User: The target is a DUF427 domain-containing protein from Methanosarcinaceae: MVIMAWYIKWNGALLGKSKKFFMIDGGKYFAPETLNMEYFKDNGNQTSSPKGKLNYYDIVVNGKVNKDAAWYYSEPTEEAIKAINSDFTNYVAFGKGVDLSIYP

The starting minibinder is: SLEEKERELERLAREFEELRRKVERKDKSEEVRDGIKALKSLIYSPDPEMLLNQFKQVENYYKQKGWDKDPKKRRLLEIVKRHVEVAEQ

This is the structural model for those sequences.
Amino acid sequence: MVIMAWYIKWNGALLGKSKKFFMIDGGKYFAPETLNMEYFKDNGNQTSSPKGKLNYYDIVVNGKVNKDAAWYYSEPTEEAIKAINSDFTNYVAFGKGVDLSIYP
Amino acid sequence: SLEEKERELERLAREFEELRRKVERKDKSEEVRDGIKALKSLIYSPDPEMLLNQFKQVENYYKQKGWDKDPKKRRLLEIVKRHVEVAEQ
């Protein structure tokens, strides 16, 4: 059986291969256990949002740094969890040139 | 039967791909293409524990963007909905 998954790539590295995601406000948020967390550095940046505290990772590959290239909710609100019907705590979304492709 | 279920899922996947190509030929928006990729992921590589939630979340986003008001984009959503229904039988 051929199983399709989302492949998450940046700067020649596979950051994750995942089909465990939630879709929140048009963005895909992936389960952290499906990601290669060795490339992720929690940089301590934090912002507030109606869905809770938003935290950021830098992505580091071969000495190159993509600052604030991934983010997650560390403490989502009860209202947001109910509205999305999913506990998306610590699920990770990507931006800033990170490639999301579905393969095969 | 299981054979009938598999044949229906294959038929729906073929219909989806034919229509997707027509839609993407005429609409070059990256946002639309990303939405269609999300629909495609529910046909070809669903997570069985999350499938119903994933479909609901993708459907809500799709409708929020108004894409269900275009007949071909609406049909893409409907094909995936039927595929999810058959897969869950």
């Amino acid at each position: 059986m051929v199983i399709m998954a989302w492949y998450i790539k940046w700067n020649g590295a596979l950051l994750g291969k995942s089909k465990k995601f939630f879709m929140i406000d048009g963005g895909k948020y992936f389960a952290p256990e499906t990601l290669n967390m060795e490339y992720f550095k929690d940089n301590g940046n934090q912002t507030s949002s109606p869905k809770g505290k938003l935290n950021y990772y830098d992505i580091v590959v071969n000495g190159k740094v993509n600052k604030d290239a991934a983010w997650y909710y560390s403490e989502p609100t009860e209202e947001a969890i109910k509205a999305i019907n999913s506990d998306f705590t610590n699920y990770v979304a990507f931006g800033k040139g990170v490639d999301l492709s579905i393969y095969p | 039967s299981l054979e009938e279920k598999e044949r229906e899922l294959e038929r729906l996947a073929r219909e989806f791909e034919e229509l997707r190509r027509k839609v993407e030929r005429k609409d070059k928006s990256e946002e639309v293409r990303d939405g269609i990729k999300a629909l495609k992921s529910l046909i070809y590589s669903p997570d069985p524990e999350m499938l119903l939630n994933q479909f609901k979340q993708v459907e809500n986003y799709y409708k929020q963007k108004g894409w269900d008001k275009d007949p071909k984009k609406r049909r893409l959503l409907e094909i995936v909905k039927r595929h999810v229904e058959v897969a869950e039988q």

Where do they meet?

Model: Binder helix 3 lies along the target's K19 to M23 stretch, reaching G26 and I84 to S86. Helix 2 and the following loop cover the target's M4, W6 and M23. Every structure and outcome here is a model's prediction, and none is an experimental measurement.

User: What happens with the binder swaps S41→Y, N53→S and Y61→H?

Model: On the target, S41 touches W6, N53 hydrogen-bonds to N85, and Y61 rests against M23 and G26. The mutant ranks lower, with no reliable placement. No single swap can be blamed.

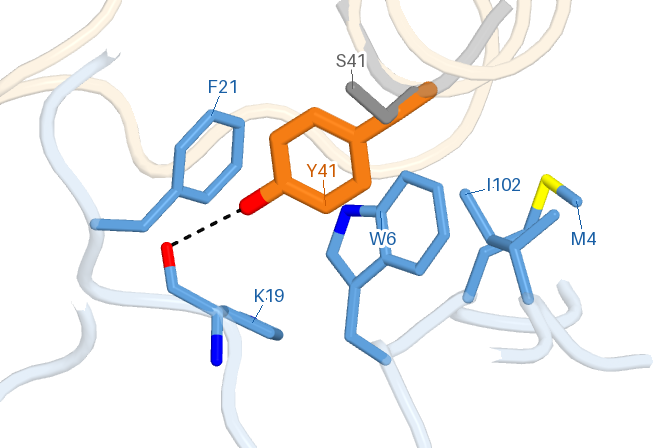
S41→Y near target M4, W6 and F21, with the old side chain gray, the new orange and the target blue. Dashes in these pictures mark polar contacts in a single prediction; only those that persist from model to model count as bonds in the text.

User: And M50→D?

Model: M50 lies against target K20, F21 and F22. Computed binding goes up, making this the working design. D50 keeps only F22, but binder D47 and E49 gain salt bridges to target K20, and Y44 gains a backbone hydrogen bond with target M4. Extra negative charge near that lysine probably helps.

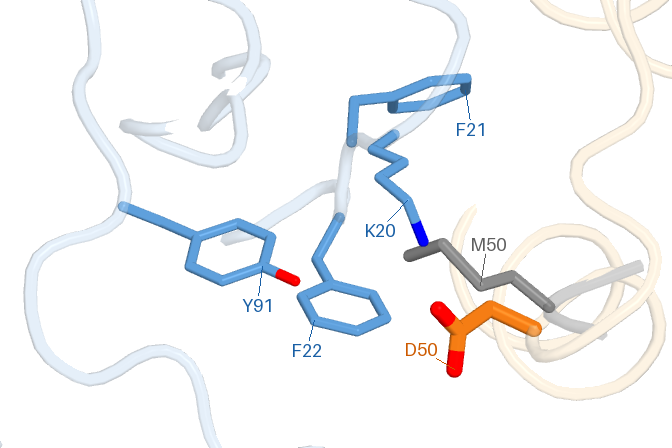
M50→D beside target K20, F21 and F22.

User: What about P46→D?

Model: This loop proline only grazes target K19. The mutant ranks far lower and has no dependable pose. So slight a contact doesn't explain that.

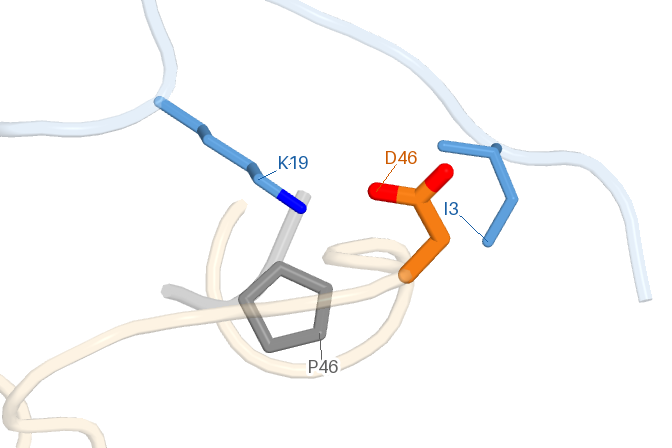
P46→D overlaid on the earlier pose, near target I3 and K19.

User: Q57→D?

Model: Q57 touches target F22 and M23, hydrogen-bonding to S86 and the backbones of M23 and I84. The calculation strongly disfavors the swap and cannot settle on a complex. Aspartate is shorter and lacks a side-chain hydrogen-bond donor, so it probably cannot maintain that network.

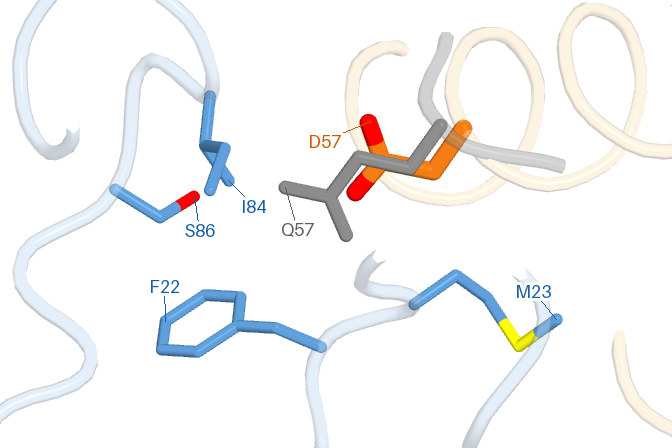
Q57→D among target F22, M23, I84 and S86.

User: How about E49→K, N53→F and Q57→M?

Model: E49 pairs with target K20, N53 bonds to N85, and Q57 holds the network just described. Computed binding drops sharply, leaving the pose uncertain. Charge reversal and the loss of two amides could all contribute.

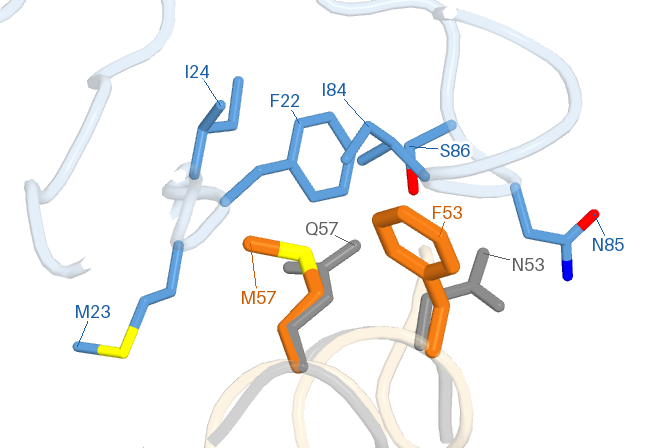
Q57→M and N53→F overlaid on the earlier pose, near target M23, N85 and S86.

User: Y44→F, N53→A, Q54→A and Y61→F?

Model: Their target partners are M4 for Y44, N85 for N53, the K19 and F21 backbones for Q54, and M23 and G26 for Y61. This mutant ranks much lower, without a trustworthy placement. The alanines remove hydrogen-bonding groups, a plausible but unisolated cause.

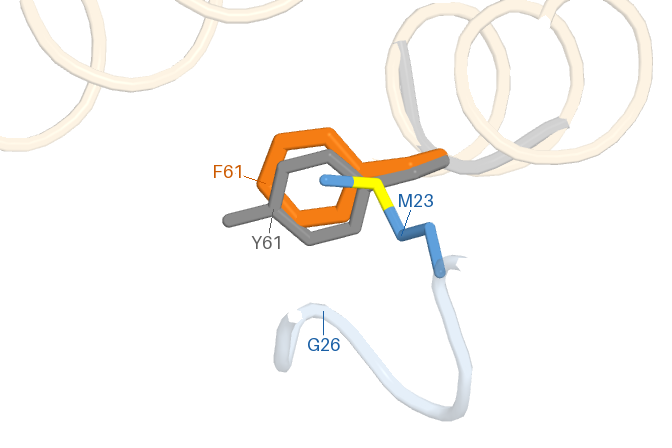
Y61→F overlaid on the earlier pose, beside target M23 and G26.

User: What does I43→F do?

Model: I43, in helix 2, just brushes target M1. The swap is disfavored. F43 finds no lasting partner, and contacts shift elsewhere: binder D50 replaces E49 in pairing with target K20, while Y44 loses its backbone bond. The effect seems indirect.

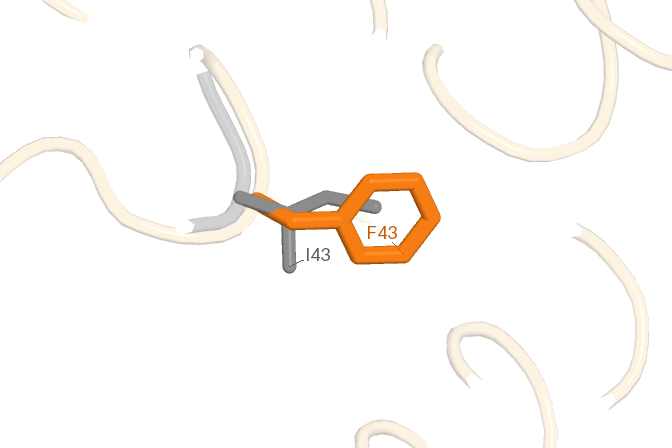
I43→F, with no target residue close enough to draw.

User: And Y61→L?

Model: Y61 covers target M23 and G26. Computed binding falls steeply, and no clear pose emerges. Leucine may lack the reach and flat face to span both.

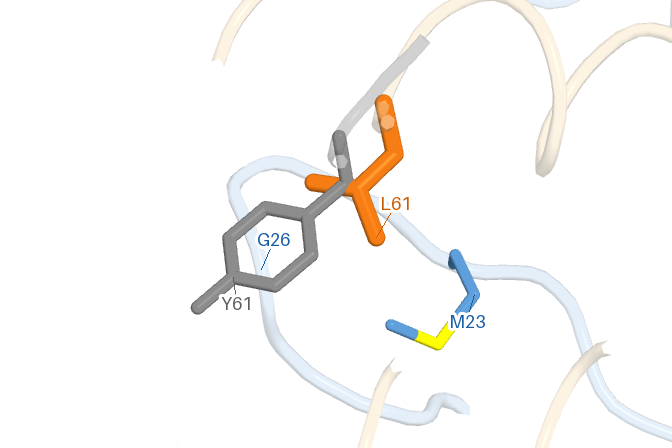
Y61→L beside target M23 and G26.

User: D47→E, P48→Y and D50→M together?

Model: D47 pairs with target K20, P48 skims K19, and D50 touches F22. The calculation heavily disfavors this mutant and cannot place it reliably, so the swaps' separate roles are hidden.

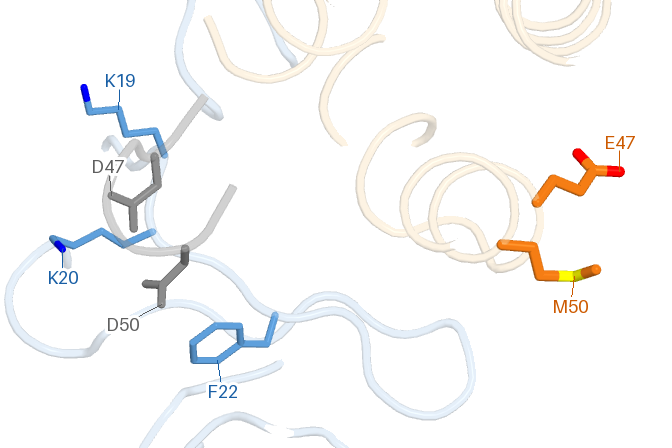
D50→M and D47→E overlaid on the earlier pose, near target K19, K20 and F22.

User: What about P48→Y alone?

Model: P48 begins helix 3, in faint contact with target K19. The mutant ranks far lower, again with an unresolved pose. Proline may set the helix start, and its loss could account for the previous result.

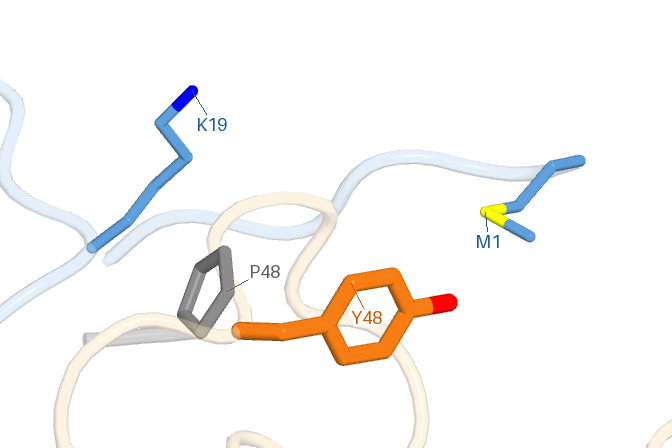
P48→Y near target M1 and K19.

User: A38→L, E49→N and N53→E?

Model: A38 lightly touches target W6, M23 and K28, E49 pairs with K20, and N53 bonds to N85. Computed binding goes far down, with no convincing arrangement. Crowding or lost polar contacts might be responsible.

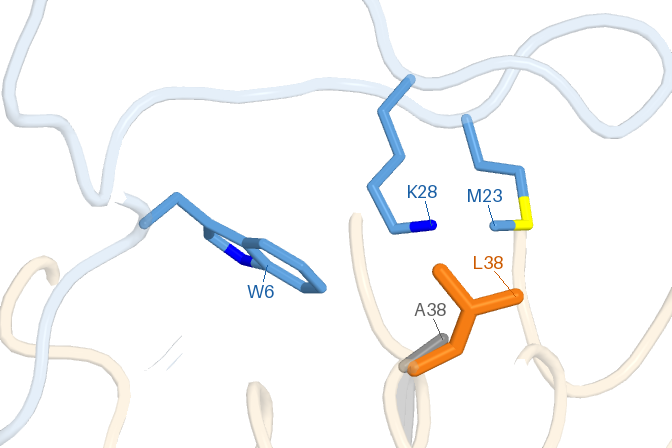
A38→L overlaid on the earlier pose, near target W6, M23 and K28.

User: S45→H?

Model: S45 sits against target M4 and hydrogen-bonds to its backbone. Histidine is strongly disfavored, and the binder's position becomes uncertain. The ring may be too bulky here.

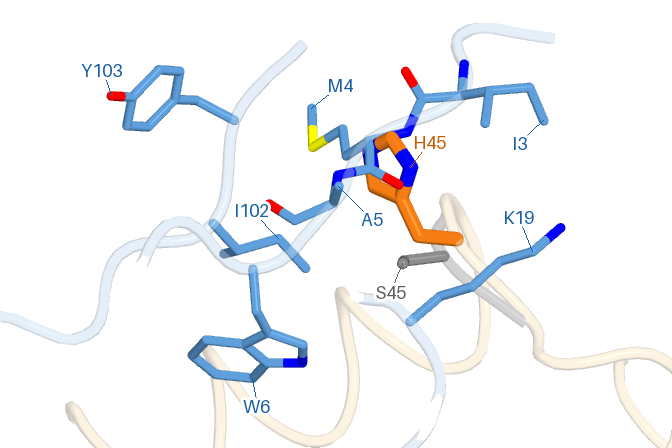
S45→H near target I3, M4 and W6.

User: And I43→V?

Model: I43 has only its marginal contact with target M1. This mutant ranks far lower and lacks a credible pose. The contacts don't explain why one methyl group matters so much.

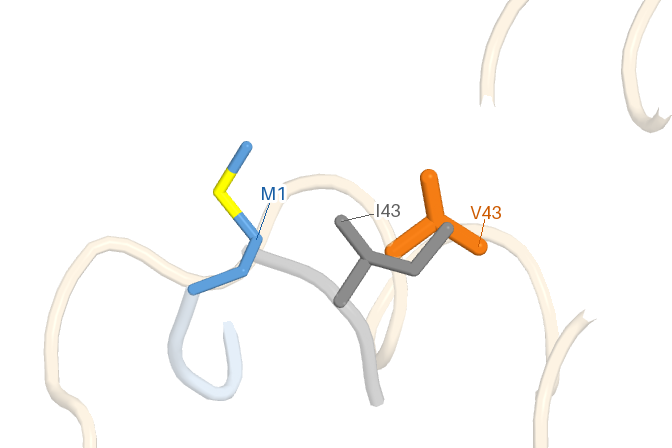
I43→V near target M1.

User: What about K40→L, P46→D and D47→E?

Model: K40 touches target M4, P46 grazes K19, and D47 pairs with K20. Computed binding rises greatly, and this becomes the working design. L40 stays against M4, D46 touches target I3 and forms a salt bridge with K19, and E47 only skims K19. Binder D50 now pairs with K20 and Y44 reaches target V2, while S45 and E49 lose their contacts. Engaging both lysines may help, but P46→D alone ranked far lower, so its effect depends on the accompanying swaps.

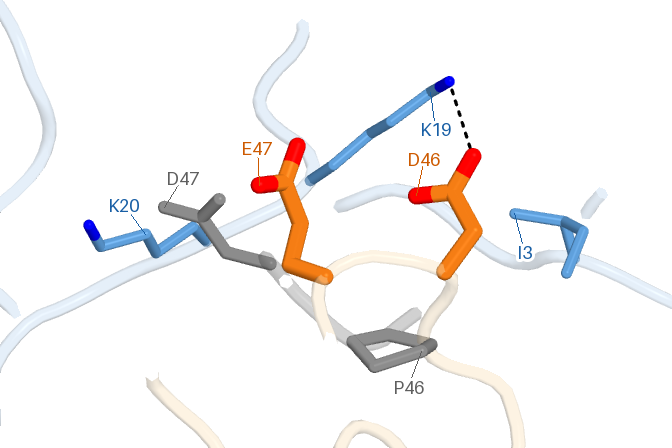
D47→E and P46→D near target I3, K19 and K20.

User: How does P48→Y fare in this background?

Model: P48 now makes no persistent contact with the target. The mutant ranks much lower, with no secure placement, again suggesting a role in the binder's own shape.

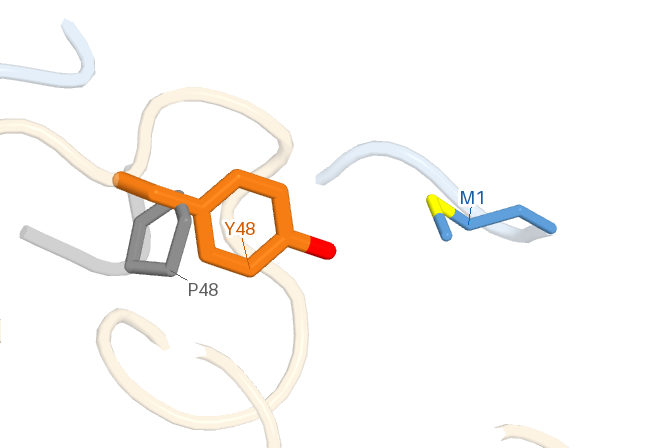
P48→Y near target M1.

User: Y44→E?

Model: Y44 lies against target V2 and M4, with a backbone bond to M4. The calculation strongly disfavors glutamate. E44 still touches M4 but loses V2 and the bond, and binder Q57 leaves target F22. A charge probably suits this nonpolar patch poorly.

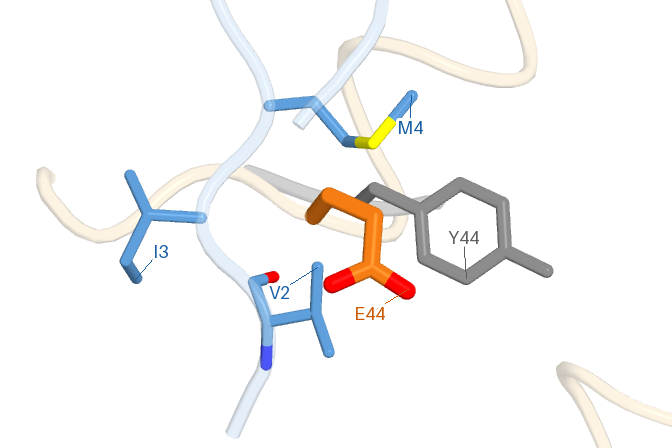
Y44→E beside target V2, I3 and M4.

User: Y44→F, D46→E and Q54→L?

Model: Y44 covers target V2 and M4, D46 meets I3 and K19, and Q54 touches K20 and bonds to the F21 backbone. Computed binding goes down a long way. F44 keeps only its M4 packing, E46 preserves both contacts, and binder D50 loses K20. L54 touches F21 and F22 but its side chain cannot hydrogen-bond, a possible cause.

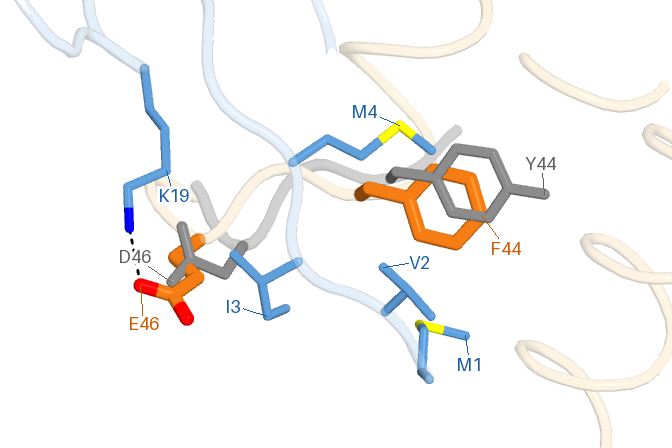
Y44→F and D46→E near target V2, I3, M4 and K19.

User: And Y61→M?

Model: Y61 still spans target M23 and G26. The mutant ranks lower. M61 keeps M23 but misses G26, consistent with tyrosine covering this surface better.

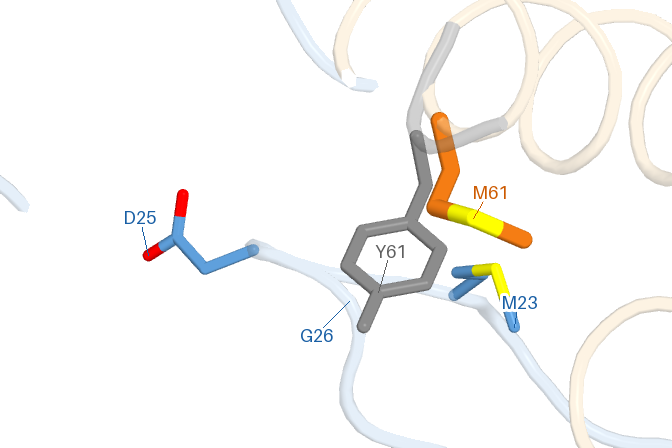
Y61→M near target M23, D25 and G26.

User: What about A38→D, Y44→F, D50→M and W67→Y?

Model: A38 brushes target W6, F21, M23 and K28, Y44 covers V2 and M4, D50 pairs with K20, and W67 has no regular partner. The calculation favors this mutant, which becomes the working design. D38 touches M23 and forms a salt bridge with K28. F44 keeps the tyrosine's contacts, M50 again covers K20 to F22, and Y67 stays off the interface. Binder E47 now lies against both K19 and K20. The new charge pair and restored packing may help, though neither is isolated.

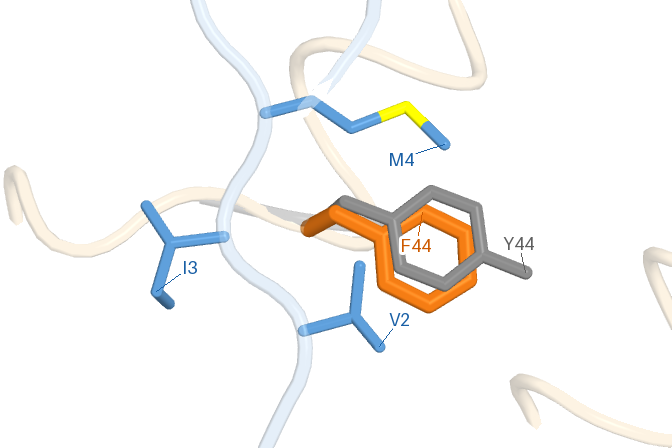
Y44→F beside target V2, I3 and M4.

User: Which design is best overall?

Model: That one, which ranks far above the start and has a confidently predicted interface. It carries A38→D, K40→L, Y44→F, P46→D, D47→E and W67→Y, with M50 restored: SLEEKERELERLAREFEELRRKVERKDKSEEVRDGIKDLLSLIFSDEPEMLLNQFKQVENYYKQKGYDKDPKKRRLLEIVKRHVEVAEQ

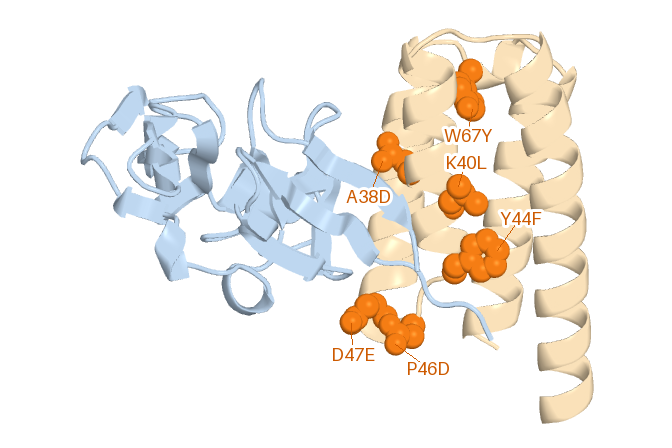
The final complex, with the target pale blue, the binder pale orange and side chains that differ from the start as orange spheres.

User: What does this target want from a binder?

Model: The predictions favor amides at binder positions 53, 54 and 57, bonding to the target's N85, S86 and exposed backbone, though only Q57 is tested alone. They favor tyrosine at 61 over target M23 and G26, and an aromatic ring at 44 over V2 and M4. Acidic residues at 38, 46 and 47 face the target's K28, K19 and K20, but the favored swaps there come only in combinations. Position 50 takes aspartate or methionine, depending on context.

The predictions disfavor glutamate at 44, histidine at 45, aspartate at 57, and leucine or methionine at 61. They also favor keeping I43 and P48, although neither makes much contact with the target.